# Nanobody design against the HPr family phosphocarrier protein of *Desulfogranum marinum*

The target is the HPr family phosphocarrier protein from *Desulfogranum marinum*, and the binder is a nanobody. Residues are numbered sequentially along each chain, not by an antibody numbering scheme.

Target sequence: MSQVIASYNIGNSKGVHGRVATKLAEIALEFDVEVLIEHNGSQVSCDSILDVLSMALVHGSEVQVILSGEKARSALVEIGAVLTAENDP

Starting nanobody: QVQLVESGGGLVQAGGSLRLSCAASGLTISDNILGWFRQAPGKEREFVAAIDTDGSTQYADSVKGRFTISRDNSKNTQYLQMNSLKPEDTAVYYCAALRLYDGGPYDATLYWGQGTQVTVSS

Computed backbone of the complex, before any changes:
């Protein structure tokens, strides 16, 4: 029963593009968590890089992230750093 | 007003050890998820370690077995013990605190320190 939900604003000037999407998938694997991104009523799993890219998240987009797993709260630190950073991971 | 202040950085020979400290004011670390990141010259900032409120930890693969994150709630300070240091560990190290607010969905606030330089010479 380890689920957390947090809201972040996308800081990268290029939005959530391929390098960012790849990093999110890597974090999910590293922490052994499920990571979902929700924006404007659409929700996708970070396991699918193509699904993440399809959200077309741009700088300033507000997203909810929903993480599940034993290490979900700790993973949220790295997820937050990646999503709010101005530069690519 | 939240402030995180790192200390303990410096120059050390490969194989040596350093202990970084991150003293917090304006927040109570026992209520936060704490972490360390590092940024080497010309590289992006990368995750090093995190510790949750229940004491559970996570480490980047590159530092597992060599680094230990811990905290002392009575001193409102978190620590990164770095052993078996390698030249590849040379970076500016930043502490971080993630504040989650009760009542979902949470608004999350990620606070950063100013960084402390760690240089590992061969």
């Amino acid at each position: 029963m380890s689920q957390v939900i947090a809201s972040y604003n996308i800081g990268n000037s290029k939005g959530v593009h391929g390098r960012v999407a790849t990093k999110l998938a890597e974090i999910a694997l590293e922490f052994d968590v499920e990571v979902l991104i929700e924006h404007n009523g659409s929700q996708v799993s970070c396991d699918s890089i193509l699904d993440v890219l399809s959200m077309a998240l741009v700088h300033g987009s507000e997203v909810q992230v929903i993480l599940s797993g034993e290490k979900a709260r700790s993973a949220l630190v790295e997820i937050g750093a990646v999503l709010t950073a101005e530069n690519d991971p | 007003q939240v402030q995180l202040v790192e200390s303990g950085g410096g120059l050390v020979q490969a194989g040596g050890s350093l202990r970084l400290s991150c003293a917090a004011s304006g927040l109570t670390i026992s209520d936060n998820i704490l972490g360390w990141f590092r940024q080497a010259p010309g590289k992006e900032r990368e995750f090093v370690a995190a510790i949750d409120t229940d004491g559970s930890t996570q480490y980047a693969d590159s530092v597992k077995g060599r680094f230990t994150i811990s905290r002392d709630n009575s001193k409102n300070t978190q620590y990164l013990q770095m052993n078996s240091l390698k030249p590849e560990d040379t970076a500016v190290y930043y502490c971080a605190a993630l504040r989650l607010y009760d009542g979902g969905p949470y608004d999350a606030t990620l606070y950063w320190g100013q960084g402390t330089q760690v240089t590992v010479s061969s």

The structures described here are computed, and each reported effect rests on a structure prediction model's score for the interface, not on a measurement.

## CDR3 and CDR2 around the target's Arg73, Leu76 and Val77

The first mutant changed leucine 98 to isoleucine, in CDR3. The leucine had sat against Leu76 and Val77, two hydrophobic residues on a target helix. For binding to the target, the substitution was predicted to be harmful, and the working design stayed as it was. The model could not place this mutant reliably, so its contacts are unknown. Isoleucine is as greasy as leucine but branches differently, so the shape of the side chain probably mattered more than its hydrophobicity.

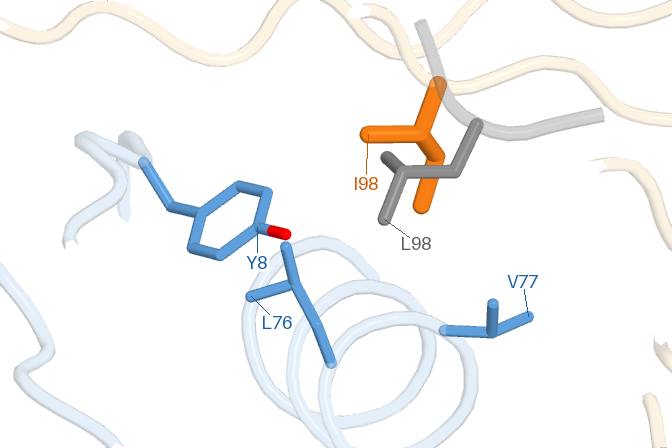
Leucine 98 to isoleucine in CDR3, with the old side chain in gray, the new one in orange and the target's Tyr8, Leu76 and Val77 in blue. In every panel, a dashed line is a polar contact in that particular model; the description keeps to bonds found in a majority of the models.

The next mutant carried aspartate 52 to asparagine, in CDR2. The aspartate had lain against the target's Arg73 and formed a salt bridge with it. The predicted outcome of the substitution was a loss of binding to the target, and Asp52 was kept. No dependable placement came out of the model. Asparagine is almost the same size but carries no charge, so the missing attraction to Arg73 is the likely reason.

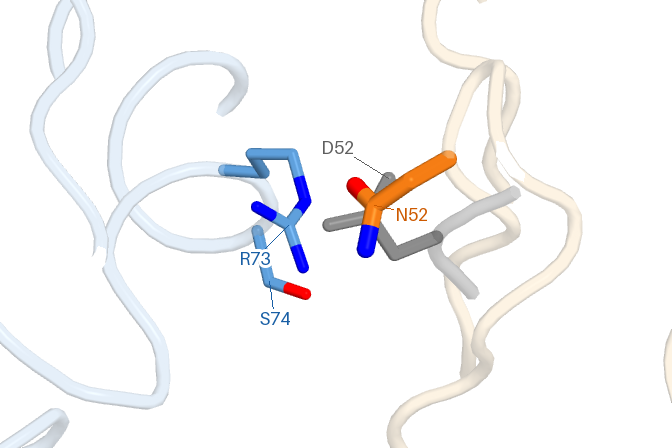
Aspartate 52 to asparagine in CDR2, with the target's Arg73 and Ser74.

Leucine 98 was then changed to tyrosine. As before, the leucine it replaced rested on the target's Leu76 and Val77. Benchmarked against the working design, the tyrosine 98 mutant was predicted to rank lower for binding, and it was set aside. Its pose was too uncertain to read contacts from. Tyrosine is much bulkier than leucine and carries a polar hydroxyl, and either feature may have suited this greasy contact poorly.

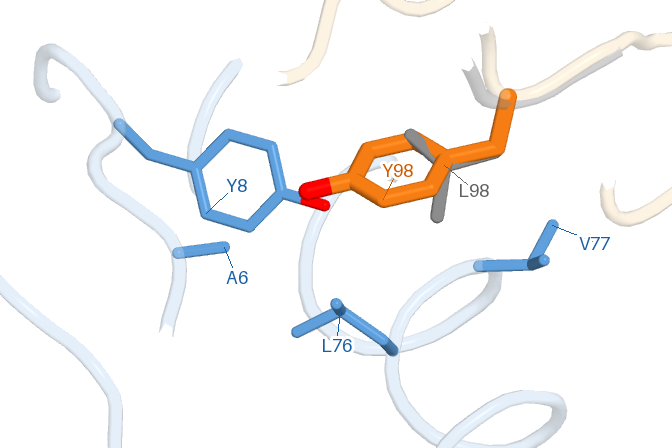
Leucine 98 to tyrosine, laid onto the earlier design's pose, with the target's Ala6, Tyr8, Leu76 and Val77.

Another CDR3 mutant took leucine 100 to glutamate. The leucine had made a hydrophobic contact with the target's Leu76. For binding to the target, this substitution was predicted to be harmful, so Leu100 stayed. The interface was again not modelled with confidence. A negative charge facing a leucine would be expected to cost binding, since the charge gives up water and gets little in return.

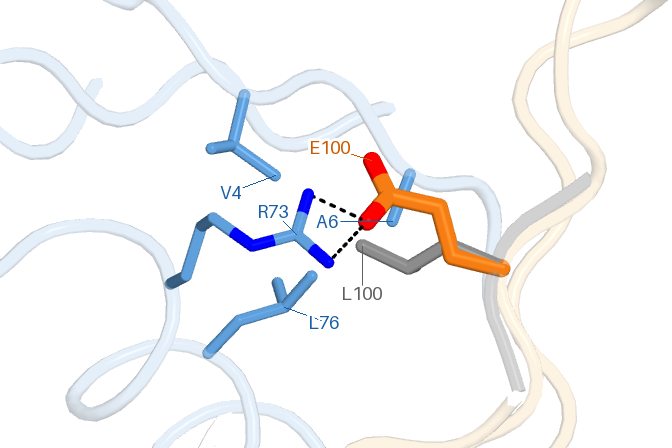
Leucine 100 to glutamate in CDR3, with the target's Val4, Ala6, Arg73 and Leu76.

## The CDR2 edge and the far end of CDR3

This mutant combined two substitutions, threonine 57 to leucine in CDR2 and tyrosine 106 to phenylalanine in CDR3. Thr57 had only grazed the target's Lys71. Tyr106 had done more: it rested on the target's Ile5, and its backbone hydrogen-bonded to the backbones of Ile5 and Ser7. The predicted outcome of the pair was a loss of binding to the target, and neither change was carried forward. The model gave no trustworthy arrangement for the complex. Both substitutions removed a hydroxyl, but because they were made together, the loss cannot be assigned to either one.

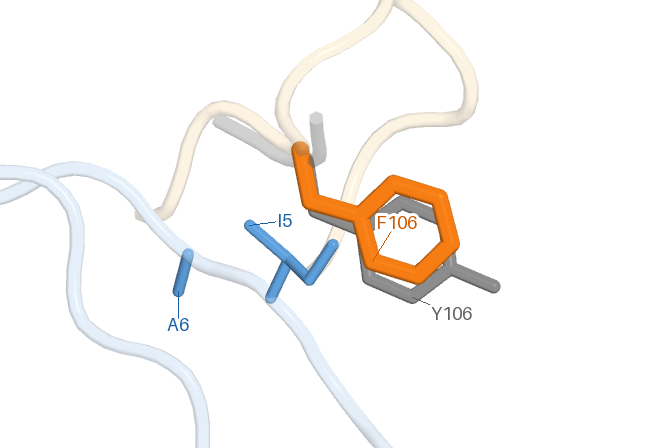
Tyrosine 106 to phenylalanine in CDR3, with the target's Ile5 and Ala6.

Leucine 110 to tyrosine came next, near the end of CDR3. The leucine had nestled against the target's Gly80 and Ala81, two very small residues on a helix. Benchmarked against the working design, the tyrosine 110 mutant was predicted to rank lower for binding, and the leucine was retained. Where the new side chain would sit could not be modelled reliably. The larger, more polar ring may have been harder to accommodate than leucine.

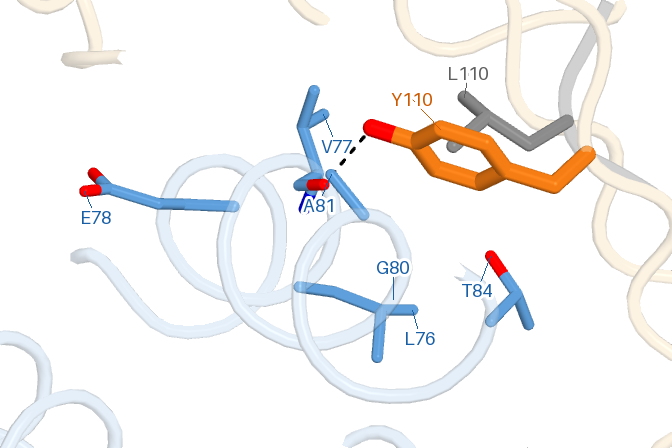
Leucine 110 to tyrosine in CDR3, with the target's Leu76, Val77, Glu78, Gly80, Ala81 and Thr84.

The following mutant changed aspartate 107 to arginine, which reversed the charge at that CDR3 position. The aspartate had made only slight contact with the target's Ser7. For binding to the target, the substitution was predicted to be strongly beneficial, and arginine 107 became part of the working design. The arginine itself still touched Ser7 only lightly, while the neighboring Tyr106 now also contacted the target's Ala6. These contacts are too modest to account for so large a gain. The change of charge may have helped, but the model does not show how.

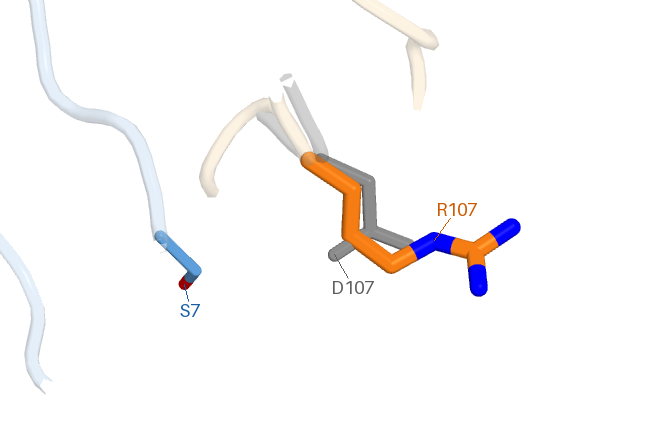
Aspartate 107 to arginine in CDR3, with the target's Ser7.

## CDR2, CDR1 and the contact at position 108

With Arg107 in place, serine 56 was changed to proline, in CDR2. The serine had made light contact with the target's Lys71 and Ser74. The predicted outcome of the substitution was a loss of binding to the target, and Ser56 remained. Proline kept only a slight touch on Ser74, although the binder's Arg107 gained a hydrogen bond to the target's Asn9. Proline lacks serine's hydroxyl and stiffens the backbone, which may have outweighed that gain.

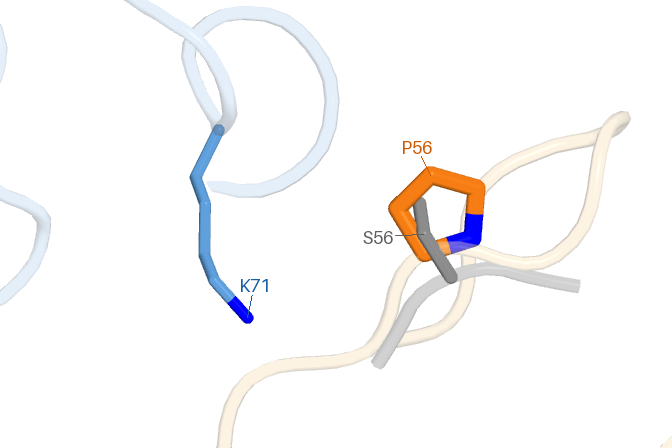
Serine 56 to proline in CDR2, with the target's Lys71.

Isoleucine 33 to methionine tested CDR1. The isoleucine had packed against the target's Val77 and the side chain of its Arg73. Benchmarked against the working design, the methionine 33 mutant was predicted to rank far lower for binding, and it was dropped. It had no reliable pose. Methionine is also hydrophobic, but it is unbranched and more flexible, so a poorer fit is a plausible cause.

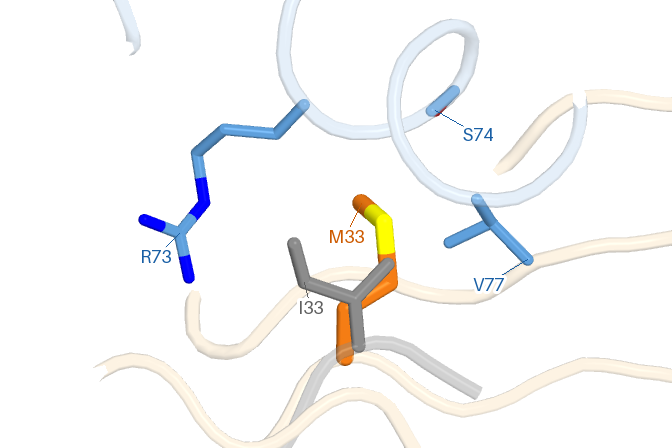
Isoleucine 33 to methionine in CDR1, with the target's Arg73, Ser74 and Val77.

Alanine 108 to proline returned to CDR3. The alanine had rested on the target's Tyr8, and its backbone had hydrogen-bonded to the backbone of Ser7. For binding to the target, the substitution was predicted to be inconsequential, and alanine was kept. The contacts nevertheless shifted. The backbone hydrogen bond to Ser7 disappeared, and proline touched Ala6 as well as Tyr8. The binder's Arg107 gained a hydrogen bond to Asn9 and a salt bridge with Glu62, while Leu98 lost Tyr8, Leu100 lost Leu76 and Tyr106 lost Ala6. The new polar contacts may have roughly paid for the lost ones.

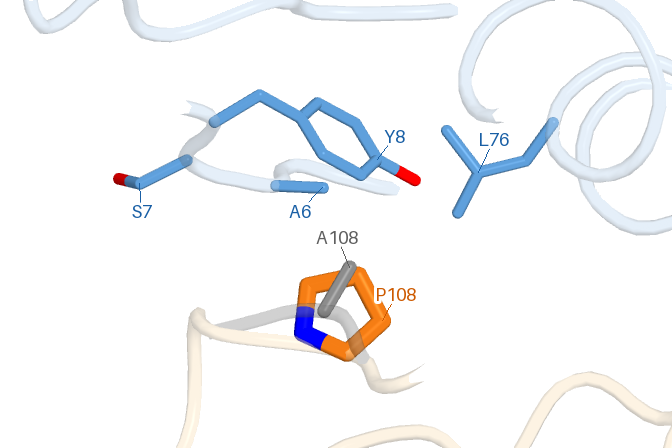
Alanine 108 to proline in CDR3, with the target's Ala6, Ser7, Tyr8 and Leu76.

Serine 56 was next changed to tyrosine. The serine being replaced still had its light contacts with the target's Lys71 and Ser74. The predicted outcome of the substitution was a large loss of binding to the target, and Ser56 was kept again. The model did not settle on a credible pose. Tyrosine is far larger than serine, and there may have been no room for it here.

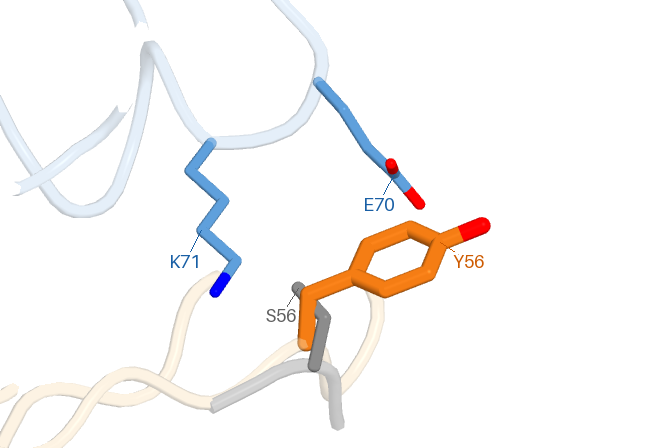
Serine 56 to tyrosine in CDR2, with the target's Glu70 and Lys71.

One position along, a mutant carried threonine 57 to tyrosine. In the working design the backbone of Thr57 hydrogen-bonded to the target's Lys71. Benchmarked against the working design, the tyrosine 57 mutant was predicted to rank higher for binding, so tyrosine 57 was carried forward alongside Arg107. The backbone hydrogen bond to Lys71 was unchanged, and no new contact appeared. The contacts therefore leave the gain unexplained, though the larger aromatic side chain may have helped near the lysine.

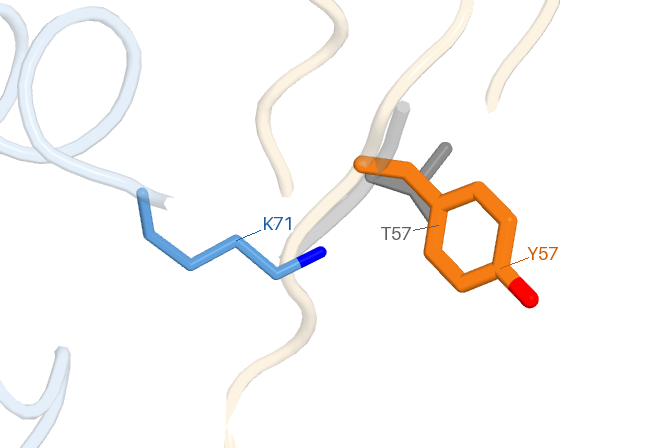
Threonine 57 to tyrosine in CDR2, with the target's Lys71.

A double mutant then joined alanine 50 to tyrosine, in CDR2, with leucine 98 to lysine, in CDR3. Ala50 had barely met the target's Ser74, whereas Leu98 sat among Tyr8, Leu76 and Val77. For binding to the target, the pair was predicted to be strongly harmful, and both original residues stayed. No contacts could be read with confidence. A charged lysine would be expected to fit poorly among those hydrophobic and aromatic neighbors, but the bulky tyrosine 50 may share the blame.

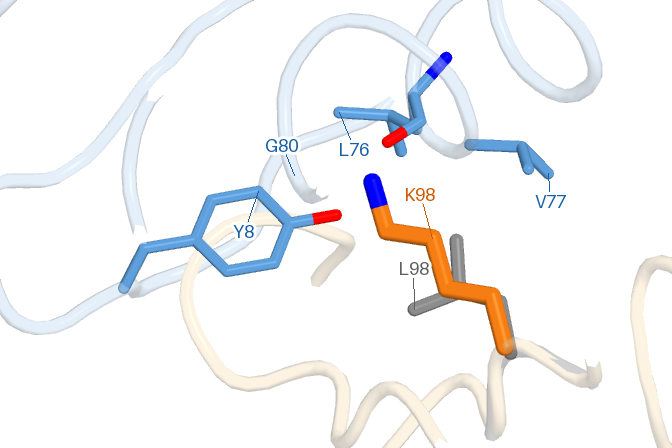
Leucine 98 to lysine, laid onto the earlier design's pose, with the target's Tyr8, Leu76, Val77 and Gly80.

## Position 58 and the middle of CDR3

Glutamine 58 to proline was made at the end of CDR2, where the glutamine had lain against the target's Phe31. The predicted outcome of the substitution was a large loss of binding to the target, and Gln58 was kept. On paper the contacts looked richer: proline touched Phe31 and Ser74, the binder's Thr53 hydrogen-bonded to Arg73, and its Pro105 rested on Ile5 and Gln64. The backbone hydrogen bond from Tyr57 to Lys71 was lost. The gained contacts do not explain the drop, and proline's stiffness in the loop is only a possible cause.

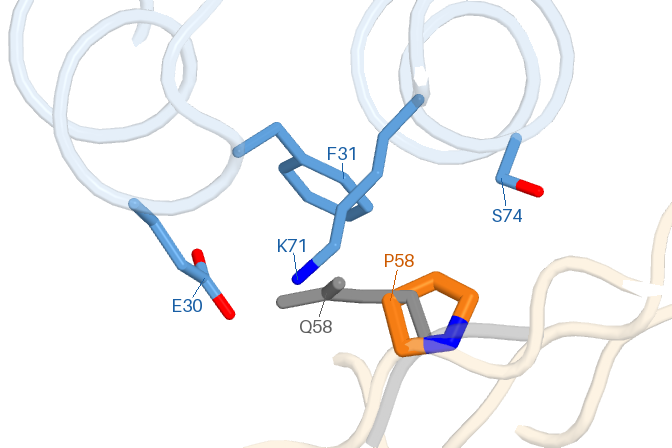
Glutamine 58 to proline in CDR2, with the target's Glu30, Phe31, Lys71 and Ser74.

The next mutant paired glutamine 58 to histidine with leucine 100 to methionine. Gln58 had rested on the target's Phe31, and Leu100 on its Leu76. Benchmarked against the working design, the double mutant was predicted to rank higher for binding, and both substitutions were carried forward. Histidine 58 hydrogen-bonded to Glu30 and Lys71 and packed against both as well as Phe31, while methionine 100 kept the contact with Leu76. Tyr57 lost its backbone hydrogen bond to Lys71. Histidine's aromatic, polar ring suits this mixed surface and is a likely contributor, but the two substitutions were not tested apart.

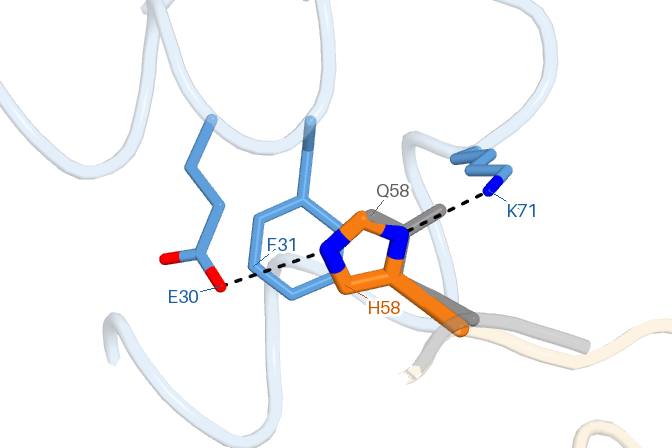
Glutamine 58 to histidine in CDR2, with the target's Glu30, Phe31 and Lys71.

Alanine 108 was then changed to leucine. The alanine's contacts were its backbone hydrogen bond with the target's Ser7 and its packing on Tyr8. For binding to the target, the substitution was predicted to be strongly harmful, and alanine stayed. Leucine reached Ala6 and Tyr8, and the binder's Pro105 met Ile5, but the hydrogen bond with Ser7 was gone. So were the salt bridge from the binder's Glu44 to Arg19, Leu98's contact with Tyr8 and Tyr106's with Ala6. Proline 108 had also cost the Ser7 hydrogen bond without a predicted penalty, so leucine's extra bulk, displacing its surroundings, is the likelier culprit.

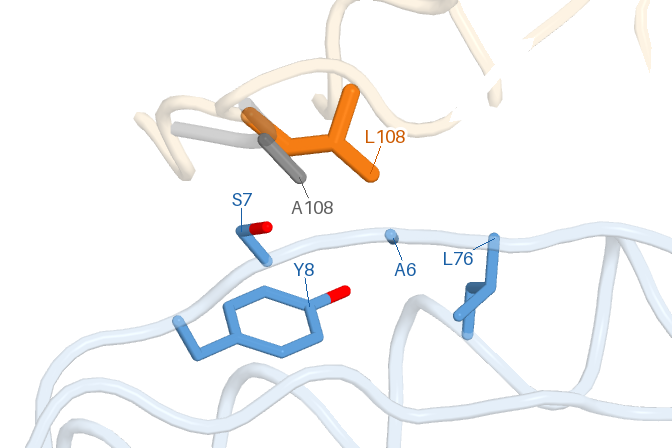
Alanine 108 to leucine in CDR3, with the target's Ala6, Ser7, Tyr8 and Leu76.

Leucine 98 to methionine went back to the hydrophobic contact formed by the target's Tyr8, Leu76 and Val77, all of which the leucine touched. The predicted outcome of the substitution was a large loss of binding to the target, and Leu98 was retained. Methionine still met Leu76 and Val77 but no longer Tyr8. That lost contact is unlikely to be the whole story, since it also vanished in the proline 108 mutant, which was predicted to bind about equally well. A poorer fit of the longer, flexible side chain may have added to it.

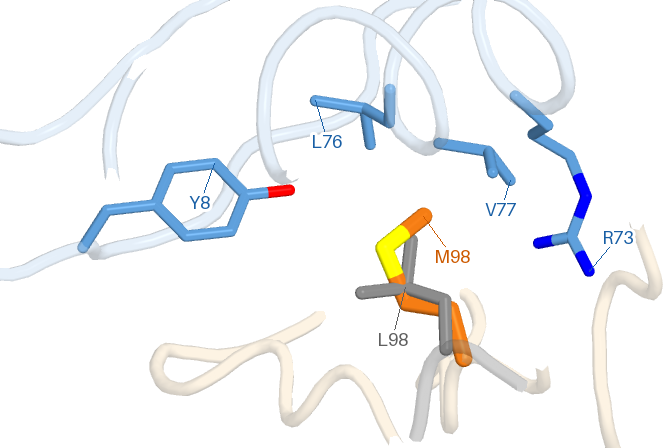
Leucine 98 to methionine in CDR3, with the target's Tyr8, Arg73, Leu76 and Val77.

## The final interface

The best design overall carried four substitutions relative to the start: threonine 57 to tyrosine, glutamine 58 to histidine, leucine 100 to methionine and aspartate 107 to arginine. It was predicted to bind far better than the starting nanobody, and its interface was modelled with confidence.

Final nanobody: QVQLVESGGGLVQAGGSLRLSCAASGLTISDNILGWFRQAPGKEREFVAAIDTDGSYHYADSVKGRFTISRDNSKNTQYLQMNSLKPEDTAVYYCAALRMYDGGPYRATLYWGQGTQVTVSS

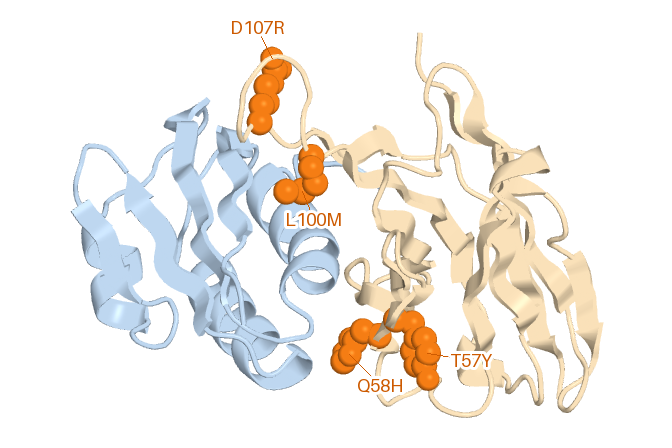
The whole final complex, with the target in pale blue, the binder in pale orange and the side chains that differ from the start as orange spheres.

## What this target wants from a binder

The predictions favor a compact hydrophobic center set against the target's helix. Leucine at binder position 98 suited Tyr8, Leu76 and Val77 better than isoleucine, tyrosine or methionine did, and lysine also failed, though alongside a second change. Isoleucine 33 was preferred to methionine against Arg73 and Val77, and leucine 110 to tyrosine beside Gly80 and Ala81. Position 100 needs a hydrophobic side chain for Leu76: glutamate was unfavorable, while methionine was accepted as part of a favorable pair.

Around that center, charge and polarity matter. An aspartate at position 52 is favored opposite Arg73, and losing its charge was predicted to hurt. Histidine 58 appears well matched to Glu30, Phe31 and Lys71, with the caution that it arrived together with methionine 100. Proline at 58 is best avoided. Tyrosine 57 and arginine 107 were each favored on their own, even though their contacts do not show why.

Size is the main thing to watch elsewhere. Position 56 favored serine over both proline and tyrosine. Position 108 tolerated alanine or proline but not leucine. The value of Tyr106's side chain remains open, because phenylalanine was tried there only together with leucine 57.